Substitutions in an antibody Fv directed at peptidyl-prolyl cis-trans isomerase C

The target was peptidyl-prolyl cis-trans isomerase C from Gammaproteobacteria, with the sequence: MEIRHILLHTPLLVEPIIKNLEEGADFAQLAQEHSACPSAKDGGKLGNMSEQDFPAEIKEALESAPLGTVVGPIETHHGIHILRKDNRS

The starting antibody Fv was: VH: EVQLVQSGAEVKKPGESLKISCKGSGYTFTSYYVGWVRQMPGKGLEWMGDIYSLFGLIYYSEKFKVQVTISADKSISTAYLQWSSLKASDTAMYYCARDKPFSPPVVDYWGQGTLVTVSS VL: DIVMTQTPLSLSVTPGQPASISCRSSQSLVNLKGKTILHWYLQKPGQSPQLLIYEVSNRFEGVPDRFSGSGSGTDFTLKISRVEAEDVGVYYCMQNHRSPITFGQGTKVEIK

In silico complex, binder last:
Amino acid sequence: MEIRHILLHTPLLVEPIIKNLEEGADFAQLAQEHSACPSAKDGGKLGNMSEQDFPAEIKEALESAPLGTVVGPIETHHGIHILRKDNRS
Amino acid sequence: EVQLVQSGAEVKKPGESLKISCKGSGYTFTSYYVGWVRQMPGKGLEWMGDIYSLFGLIYYSEKFKVQVTISADKSISTAYLQWSSLKASDTAMYYCARDKPFSPPVVDYWGQGTLVTVSS
Amino acid sequence: DIVMTQTPLSLSVTPGQPASISCRSSQSLVNLKGKTILHWYLQKPGQSPQLLIYEVSNRFEGVPDRFSGSGSGTDFTLKISRVEAEDVGVYYCMQNHRSPITFGQGTKVEIK
């Protein structure tokens, strides 16, 4: 399962970005434009990951989420994280 | 159960390089930050920076941004702190710590510390 | 950066008497879920810091109930109801809300 990721340094972008994603916006483009994570240059791709690499709460959300469903927002002291299961790499 | 084990004490000269390590066990290494804390002799605690290897995220506090490099090798559950050129002012105790990112966000376990002595 | 200010910086306490340490943050520590990300640590002589209290008032596992935390807004307090010899060391408040993570200056607690 491919996982994509956006890191936001401001909560002001959280709602607009989630709404755009729910309306079918291109996750990769939003990651390239807005994400503060190094993965931004790859459209937020984290590569093929085991769901076992994630904290239990995120793992459970990813396991139950349909493909293309947004997981998050998740707040850490680095910022706000938004995830999505992708179809394939 | 949860343990962070640091590499041993170091005695160095100014200008030498150094890489110290912190190995985590008893938990899923990628699920937590590993943070580095400096304690200068007789002084308080200073957060230097951290790494969240799940996302490849590294944060440096501004004071340390040019001074050190933080990295990790998740295949062996180990984080690193390194200097390319030590100064006498780098003499301190260095701790690694496990930083739980949420639910609750808290630094809950610490390594035993690595004493670094840089004598001019 | 969020500045954490502790008072007092030093306490000398008769065994069995209470102790109280204050911590103030320069900014709110409340996250998007309404939790206050303020923690307390003890560093005993020659040891690593250890977690005592997380999110203002929750005791970490194995921490005696003579330790309690409270506070609201930007003002927080750690209380030790009856100080014992093993409680000697330096106490730090810490915020884990925003990078950089910051500590208070520390409060040294001694037995007199």
């Amino acid at each position: 399962m491919e996982i994509r990721h956006i890191l936001l340094h401001t909560p002001l972008l959280v709602e607009p970005i989630i709404k755009n994603l729910e309306e079918g916006a291109d996750f990769a483009q939003l990651a390239q434009e807005h994400s503060a994570c190094p993965s931004a240059k790859d459209g937020g791709k984290l590569g093929n990951m085991s769901e076992q690499d994630f904290p239990a709460e995120i793992k459970e959300a990813l396991e139950s989420a349909p493909l293309g469903t947004v997981v998050g927002p998740i707040e850490t002291h680095h910022g706000i994280h938004i995830l999505r299961k992708d179809n394939r790499s | 159960e949860v343990q962070l084990v640091q590499s041993g004490a170091e005695v160095k000269k100014p200008g030498e390089s150094l890489k110290i390590s912190c190995k985590g066990s008893g938990y899923t290494f990628t699920s937590y930050y590993v943070g580095w804390v400096r304690q200068m002799p007789g002084k308080g605690l200073e957060w230097m920076g951290d790494i969240y290897s799940l996302f490849g995220l590294i944060y440096y506090s501004e004071k340390f941004k040019v001074q050190v490099t933080i990295s990790a090798d998740k295949s062996i559950s180990t984080a690193y702190l390194q200097w390319s050129s030590l100064k006498a002012s780098d003499t301190a105790m260095y701790y690694c710590a496990r930083d739980k990112p949420f639910s609750p966000p808290v630094v809950d376990y610490w390594g035993q510390g690595t004493l670094v002595t840089v004598s001019s | 950066d969020i500045v954490m200010t502790q008072t007092p910086l030093s306490l000398s306490v008769t065994p069995g008497q209470p102790a109280s340490i204050s911590c103030r943050s320069s900014q709110s520590l409340v996250n998007l879920k309404g939790k206050t990300i303020l923690h307390w640590y003890l560093q005993k002589p020659g040891q690593s810091p250890q977690l005592l209290i997380y999110e203002v008032s929750n005791r970490f596992e194995g921490v005696p109930d003579r330790f309690s935390g409270s506070g609201s807004g930007t003002d927080f307090t750690l209380k030790i109801s009856r100080v014992e010899a093993e409680d000697v060391g330096v106490y730090y408040c810490m915020q884990n809300h925003r990078s950089p993570i910051t500590f208070g200056q520390g409060t040294k607690v001694e037995i007199k």

The site combined a histidine-bearing target loop, H77 and H78, with the adjoining strand residues I74, E75 and T76, a stretch from D53 to I58, and a surface that included H5, L7, L46 and H81. At the start, VH touched all of these regions, while VL lay mainly against E75 and H77. Binder residues are marked here as VH or VL, unmarked residues belong to the target, and numbering is sequential along each chain. Every structure was computed, and every statement about binding was inferred from those models without measurement. Each candidate was built on and compared with the reference, the best design up to that point.

The first candidate combined VH F102Y, VH S103T and VL L32I, and its predicted affinity was lower. In CDR-H3, the tyrosine kept the phenylalanine's contacts with target E57, I58 and I74 but lost P55, while the threonine lay against E57 without the serine's hydrogen bond. In CDR-L1, the isoleucine exchanged I80 for P73. Any of these changes could have contributed.

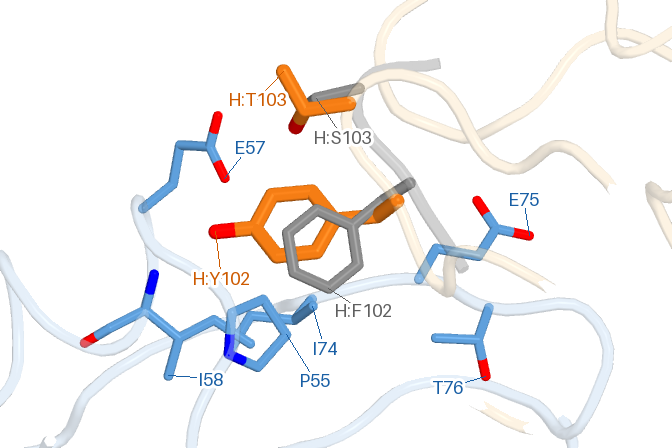
VH F102Y and S103T are shown near target P55, E57, I58 and I74, with old side chains gray, new ones orange and target residues blue. The close-ups each come from a single predicted structure, whose polar contacts are dashed; the text goes by what most predictions agree on, which may be fewer bonds.

With VH Y33F, I58D and F102L, predicted affinity was much higher, and this candidate became the reference. Removing the hydroxyl at VH 33, in CDR-H1, cost a hydrogen bond to target T76 but preserved ring packing against T76, H77 and H78. The leucine still covered E57, I58 and I74, and the CDR-H2 aspartate only grazed H78. Nearby, VH F55 gained contact with target F54. These modest shifts neither explained so large a gain nor singled out one substitution.

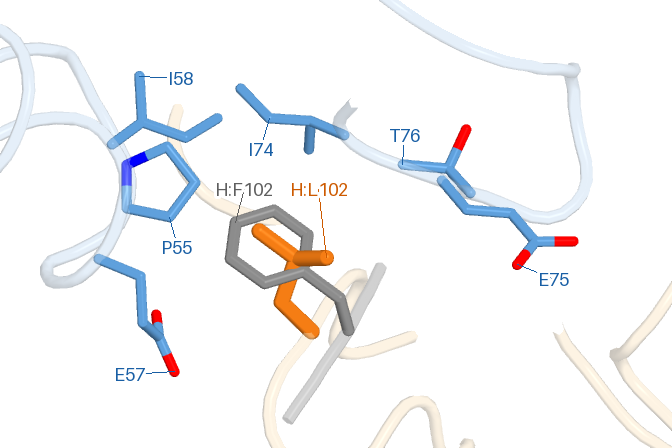
VH F102L is shown among target P55, E57, I58 and I74.

VH F33L with VH D99E left predicted affinity about the same, so the reference stood. The leucine retained target H77 and H78 but lost T76, and the longer acid in CDR-H3 still hydrogen-bonded to H77. An aromatic ring at VH 33 therefore seemed dispensable, at least in this pairing.

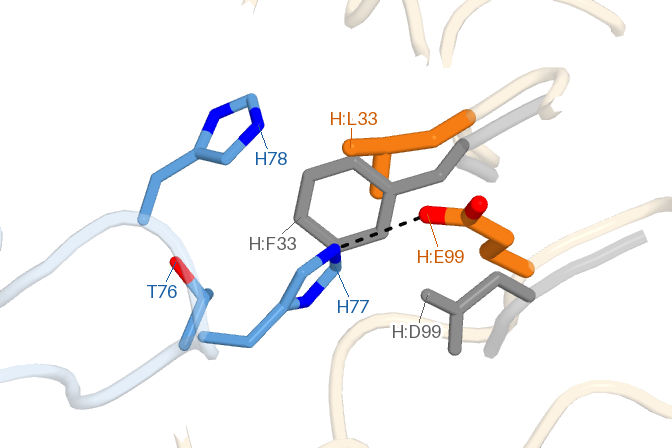
VH F33L and D99E appear beside target T76, H77 and H78.

The single substitution VL L32Y lowered predicted affinity. The backbone hydrogen bond to target E75 survived, as did packing against that residue, but the side chain met P73 in place of I80. Isoleucine had made the same exchange, suggesting that leucine's shape suited this edge of the site better.

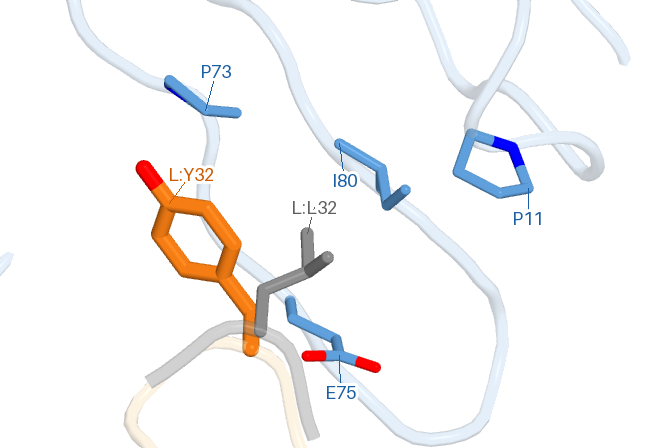
VL L32Y is drawn with target P73, E75 and I80.

Predicted affinity was much lower for VH F33N with VH Y59I. The asparagine only brushed target H77 and H78, where phenylalanine had rested against both and against T76. The CDR-H2 isoleucine kept the tyrosine's contact with H78. Lost nonpolar packing at VH 33 was the more evident explanation, although the two substitutions were not separated.

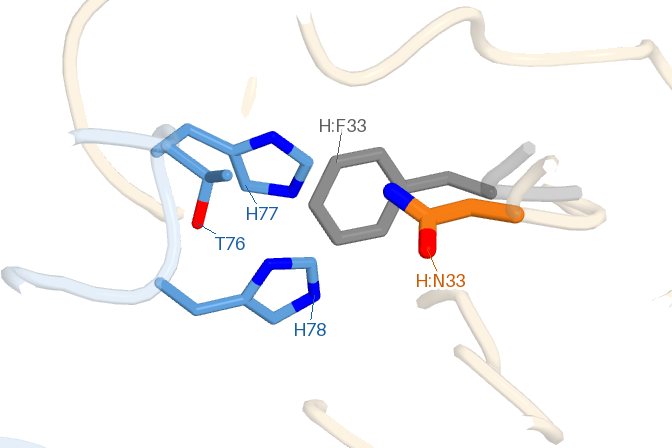
VH F33N is shown next to target T76, H77 and H78.

VL N96K, in CDR-L3, gave a much lower predicted affinity. The asparagine had scarcely reached target H77, whereas the lysine lay against it and formed a hydrogen bond. VH D50 also gained a bond to H77, but VH D99 and VL S99 each lost one. The long, positive side chain probably disturbed a polar network that already served this histidine well.

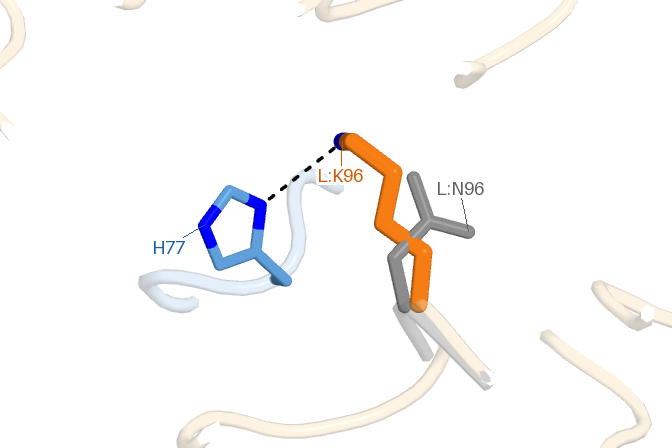
VL N96K is shown with target H77.

A candidate carrying VH L57I, VH L102N and VL I101N had lower predicted affinity. The CDR-H2 isoleucine kept target L7 and C37 and added H78. Both asparagines, however, made only glancing contacts, replacing the packing of VH L102 against E57, I58 and I74 and of VL I101 against H77. Giving up these two hydrophobic contacts was a plausible cause.

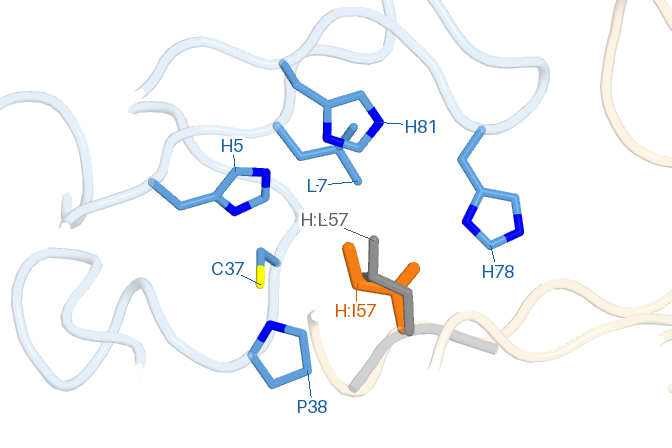
VH L57I appears among target L7, C37, H78 and H81.

Pairing VH S31G with VH F55M lowered predicted affinity. In CDR-H1, glycine gave up the serine's hydrogen bonds to the backbone of target D53 and F54. In CDR-H2, methionine reached H5 and L46 but no longer F54, H81 or L83. A broad ring probably filled that surface better than a flexible chain, though the glycine may have shared the cost.

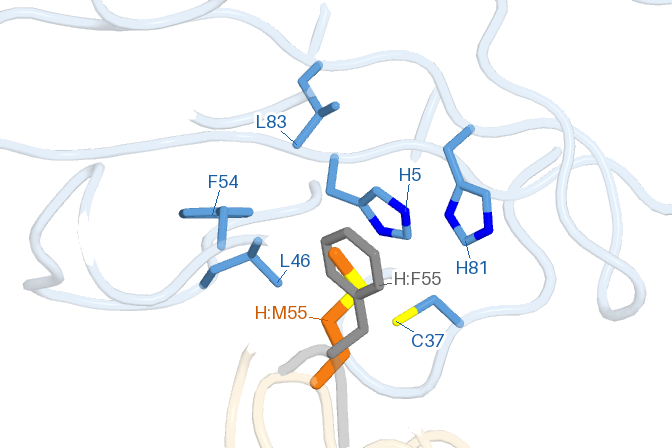
VH F55M is drawn with target H5, L46, F54, H81 and L83.

VH S31N and VH L57S together gave higher predicted affinity, and both entered the reference. The asparagine stayed against target P55 without the former backbone hydrogen bonds, so those bonds appeared not to be essential. The new serine traded packing against L7 and C37 for a hydrogen bond to H78. A further polar partner for that histidine may have supplied the gain, but neither substitution was tested alone.

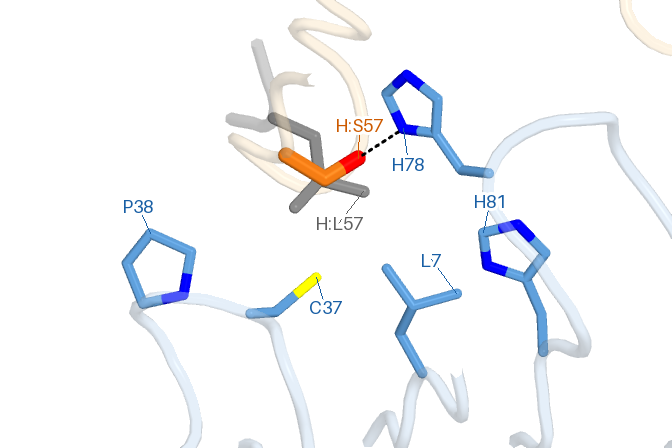
VH L57S is shown near target L7, C37 and H78.

After VH D50I, predicted affinity was much lower. This CDR-H2 aspartate had hydrogen-bonded to target H78, which an isoleucine side chain cannot do. The candidate could not be placed reliably on the target, so its contacts were unknown, but the result suggested that the carboxylate helped anchor the histidine loop.

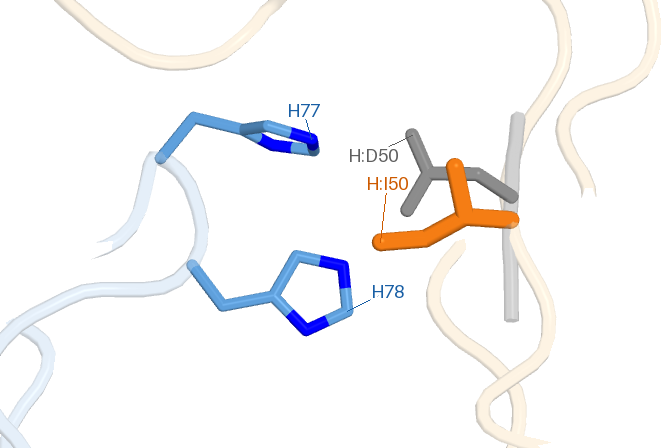
VH D50I, superimposed on the reference pose, is shown with target H77 and H78.

Restoring two starting residues through VH F33Y and VH D58I made predicted affinity much lower. The tyrosine regained its hydrogen bond to target T76, while VH 58 remained at the fringe of H78. At least one of the two earlier substitutions thus seemed to matter independently of VH F102L. Burying the hydroxyl may have cost more than its bond repaid, or the aspartate may have helped indirectly, and the contacts did not settle which.

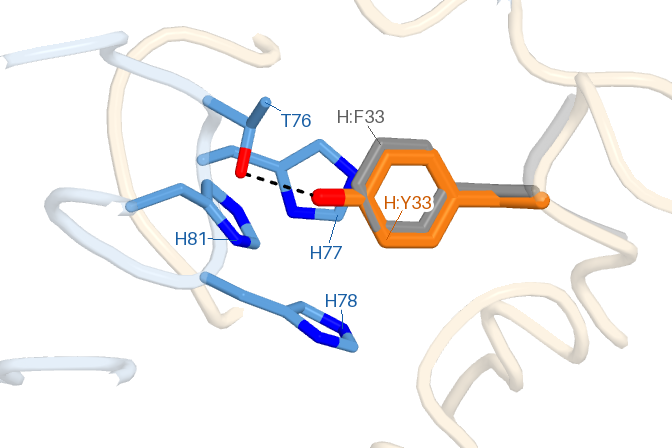
VH F33Y appears beside target T76, H77, H78 and H81.

For VH L54N, in CDR-H2, predicted affinity was much lower. The leucine had rested against target F54. The asparagine instead met M49 and D53 and hydrogen-bonded to the D53 backbone, while neighbouring VH F55 lost L83. The new polar bond apparently could not replace hydrophobic contact with the target's phenylalanine.

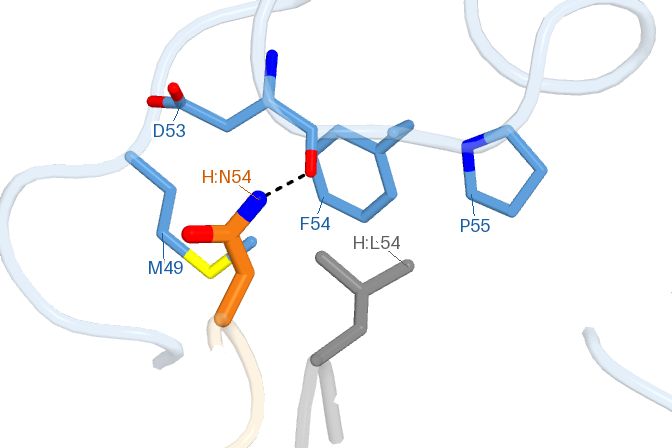
VH L54N is drawn with target M49, D53, F54 and P55.

VH F33N combined with VL K33H yielded much lower predicted affinity. The asparagine hydrogen-bonded to target H77 but lost the ring's packing across T76, H77 and H78. In CDR-L1, the histidine gave up the lysine's salt bridge to E57 and only skimmed P73 and E75. Either loss could have mattered, and the first echoed the earlier asparagine at VH 33.

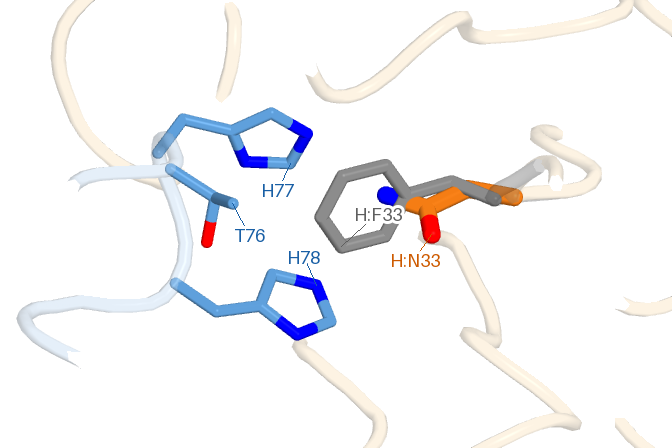
VH F33N is drawn alongside target T76, H77 and H78.

Predicted affinity was lower with VL N31R. The CDR-L1 asparagine had made only marginal contact with target E75, whereas the arginine formed a salt bridge to it, bonded to its backbone and lay against both E75 and T76. These added contacts did not explain the outcome, although desolvating and ordering an arginine can be costly.

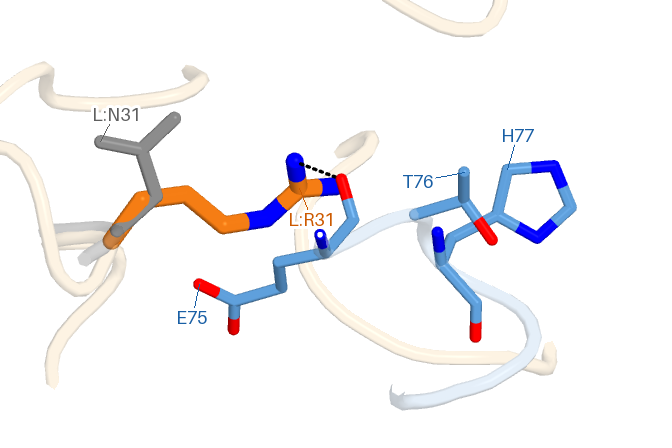
VL N31R is shown near target E75, T76 and H77.

The combination of VH T30Q, VH D50S and VL L32F had much lower predicted affinity. In the reference, these positions had hydrogen-bonded to target D53, H78 and E75, respectively. No dependable model of the new complex emerged. Removal of VH D50 was a likely contributor, given the earlier isoleucine result, but the other substitutions could not be excluded.

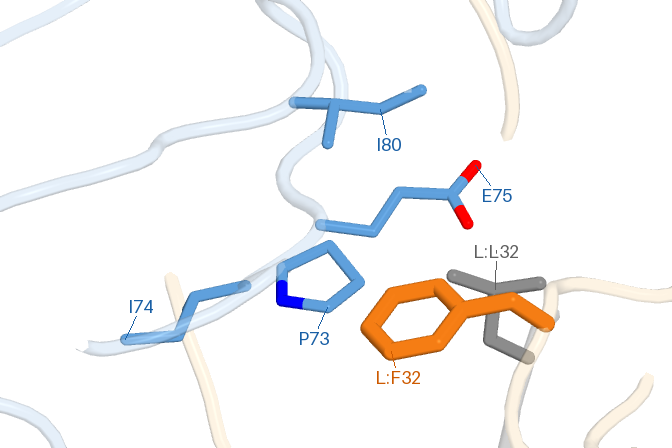
VL L32F appears with target P73, I74, E75 and I80.

With VH D50V, VL N96S and VL S99V, predicted affinity was much lower. The valines removed side chains that had hydrogen-bonded to target H78 and H77, while VL N96 had been only a marginal contact. The binding geometry was again uncertain, as it had been with both isoleucine and serine at VH 50.

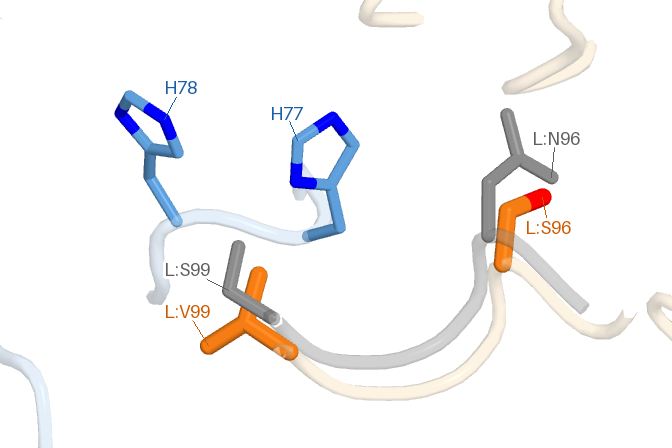
VL S99V and N96S, overlaid on the reference pose, are shown with target H77 and H78.

VH L102D and VL K33N together made predicted affinity much lower. The aspartate lost the leucine's packing against target I58 and I74 and, despite bonding to the E57 backbone, brought a negative charge close to that glutamate. E57 also lost its salt bridge with VL K33 and its hydrogen bond from VH S103. Charge repulsion probably compounded the loss of these partners.

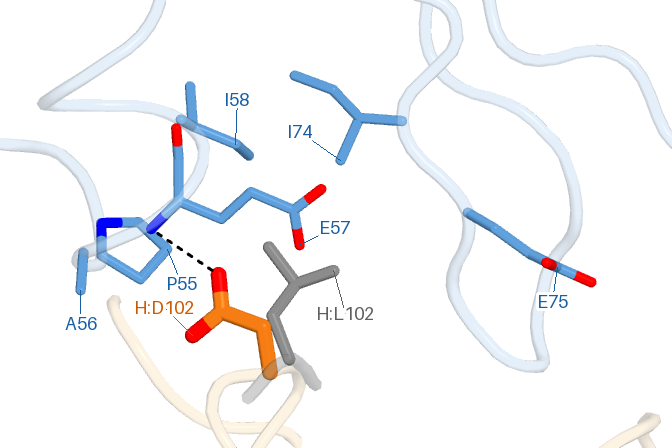
VH L102D is drawn among target P55, E57, I58 and I74.

VH Y52M, in CDR-H2, gave higher predicted affinity and was carried forward. The tyrosine had lightly touched target P55, I58 and H78, and the methionine merely grazed P55. Around it, VH N31 gained packing against F54 and VH L54 against M49, while VH F55 lost L83. The benefit may have been indirect, with a more flexible side chain letting its neighbours settle.

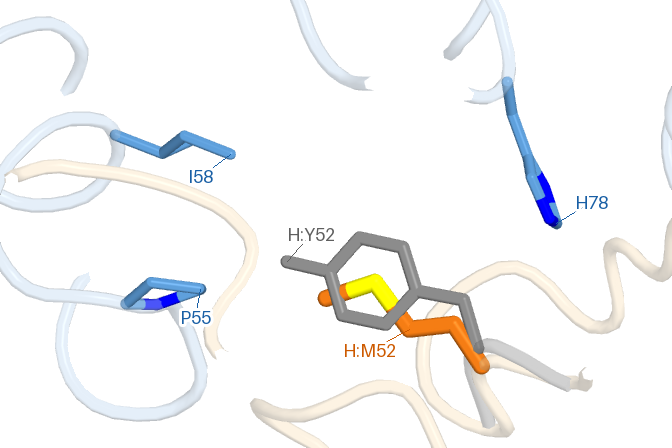
VH Y52M is shown beside target P55, I58 and H78.

That candidate was the best overall, with a confidently modelled interface and much higher predicted affinity than the start. It carried VH S31N, Y33F, Y52M, L57S, I58D and F102L, with VL unchanged, and its sequence was: VH: EVQLVQSGAEVKKPGESLKISCKGSGYTFTNYFVGWVRQMPGKGLEWMGDIMSLFGSDYYSEKFKVQVTISADKSISTAYLQWSSLKASDTAMYYCARDKPLSPPVVDYWGQGTLVTVSS VL: DIVMTQTPLSLSVTPGQPASISCRSSQSLVNLKGKTILHWYLQKPGQSPQLLIYEVSNRFEGVPDRFSGSGSGTDFTLKISRVEAEDVGVYYCMQNHRSPITFGQGTKVEIK

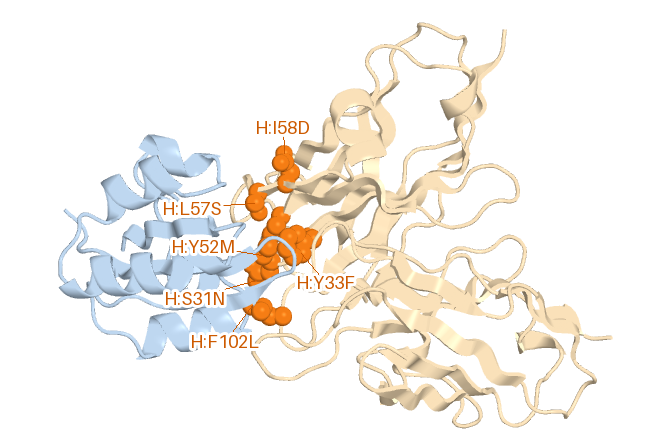
The whole final complex is shown with the target pale blue, the binder pale orange and the side chains that differ from the start as orange spheres.

Taken together, the predictions favored a binder that gave target H77 and H78 both polar partners and nonpolar cover. Aspartate at VH 50 had the clearest support, and it was joined by serine at VH 57, an acid at VH 99 and serine at VL 99. The cover came from VL I101 and from phenylalanine at VH 33, where leucine was tolerated in one pairing. Elsewhere, the favored designs placed leucine at VH 54 against target F54, phenylalanine at VH 55 against H5, L46 and H81, and leucine at VH 102 against I58 and I74. They met target E57 with VL K33 and VH S103, kept leucine at VL 32 beside E75, and did better with methionine than tyrosine at VH 52. Several of these preferences rested only on combined substitutions.

The predictions disfavored replacing VH D50, putting polar side chains at the hydrophobic positions, bringing an acid close to target E57, and adding long basic side chains at VL 31 or VL 96. New hydrogen bonds and salt bridges were unreliable guides to higher predicted affinity, especially when they displaced existing packing or a histidine's established partners.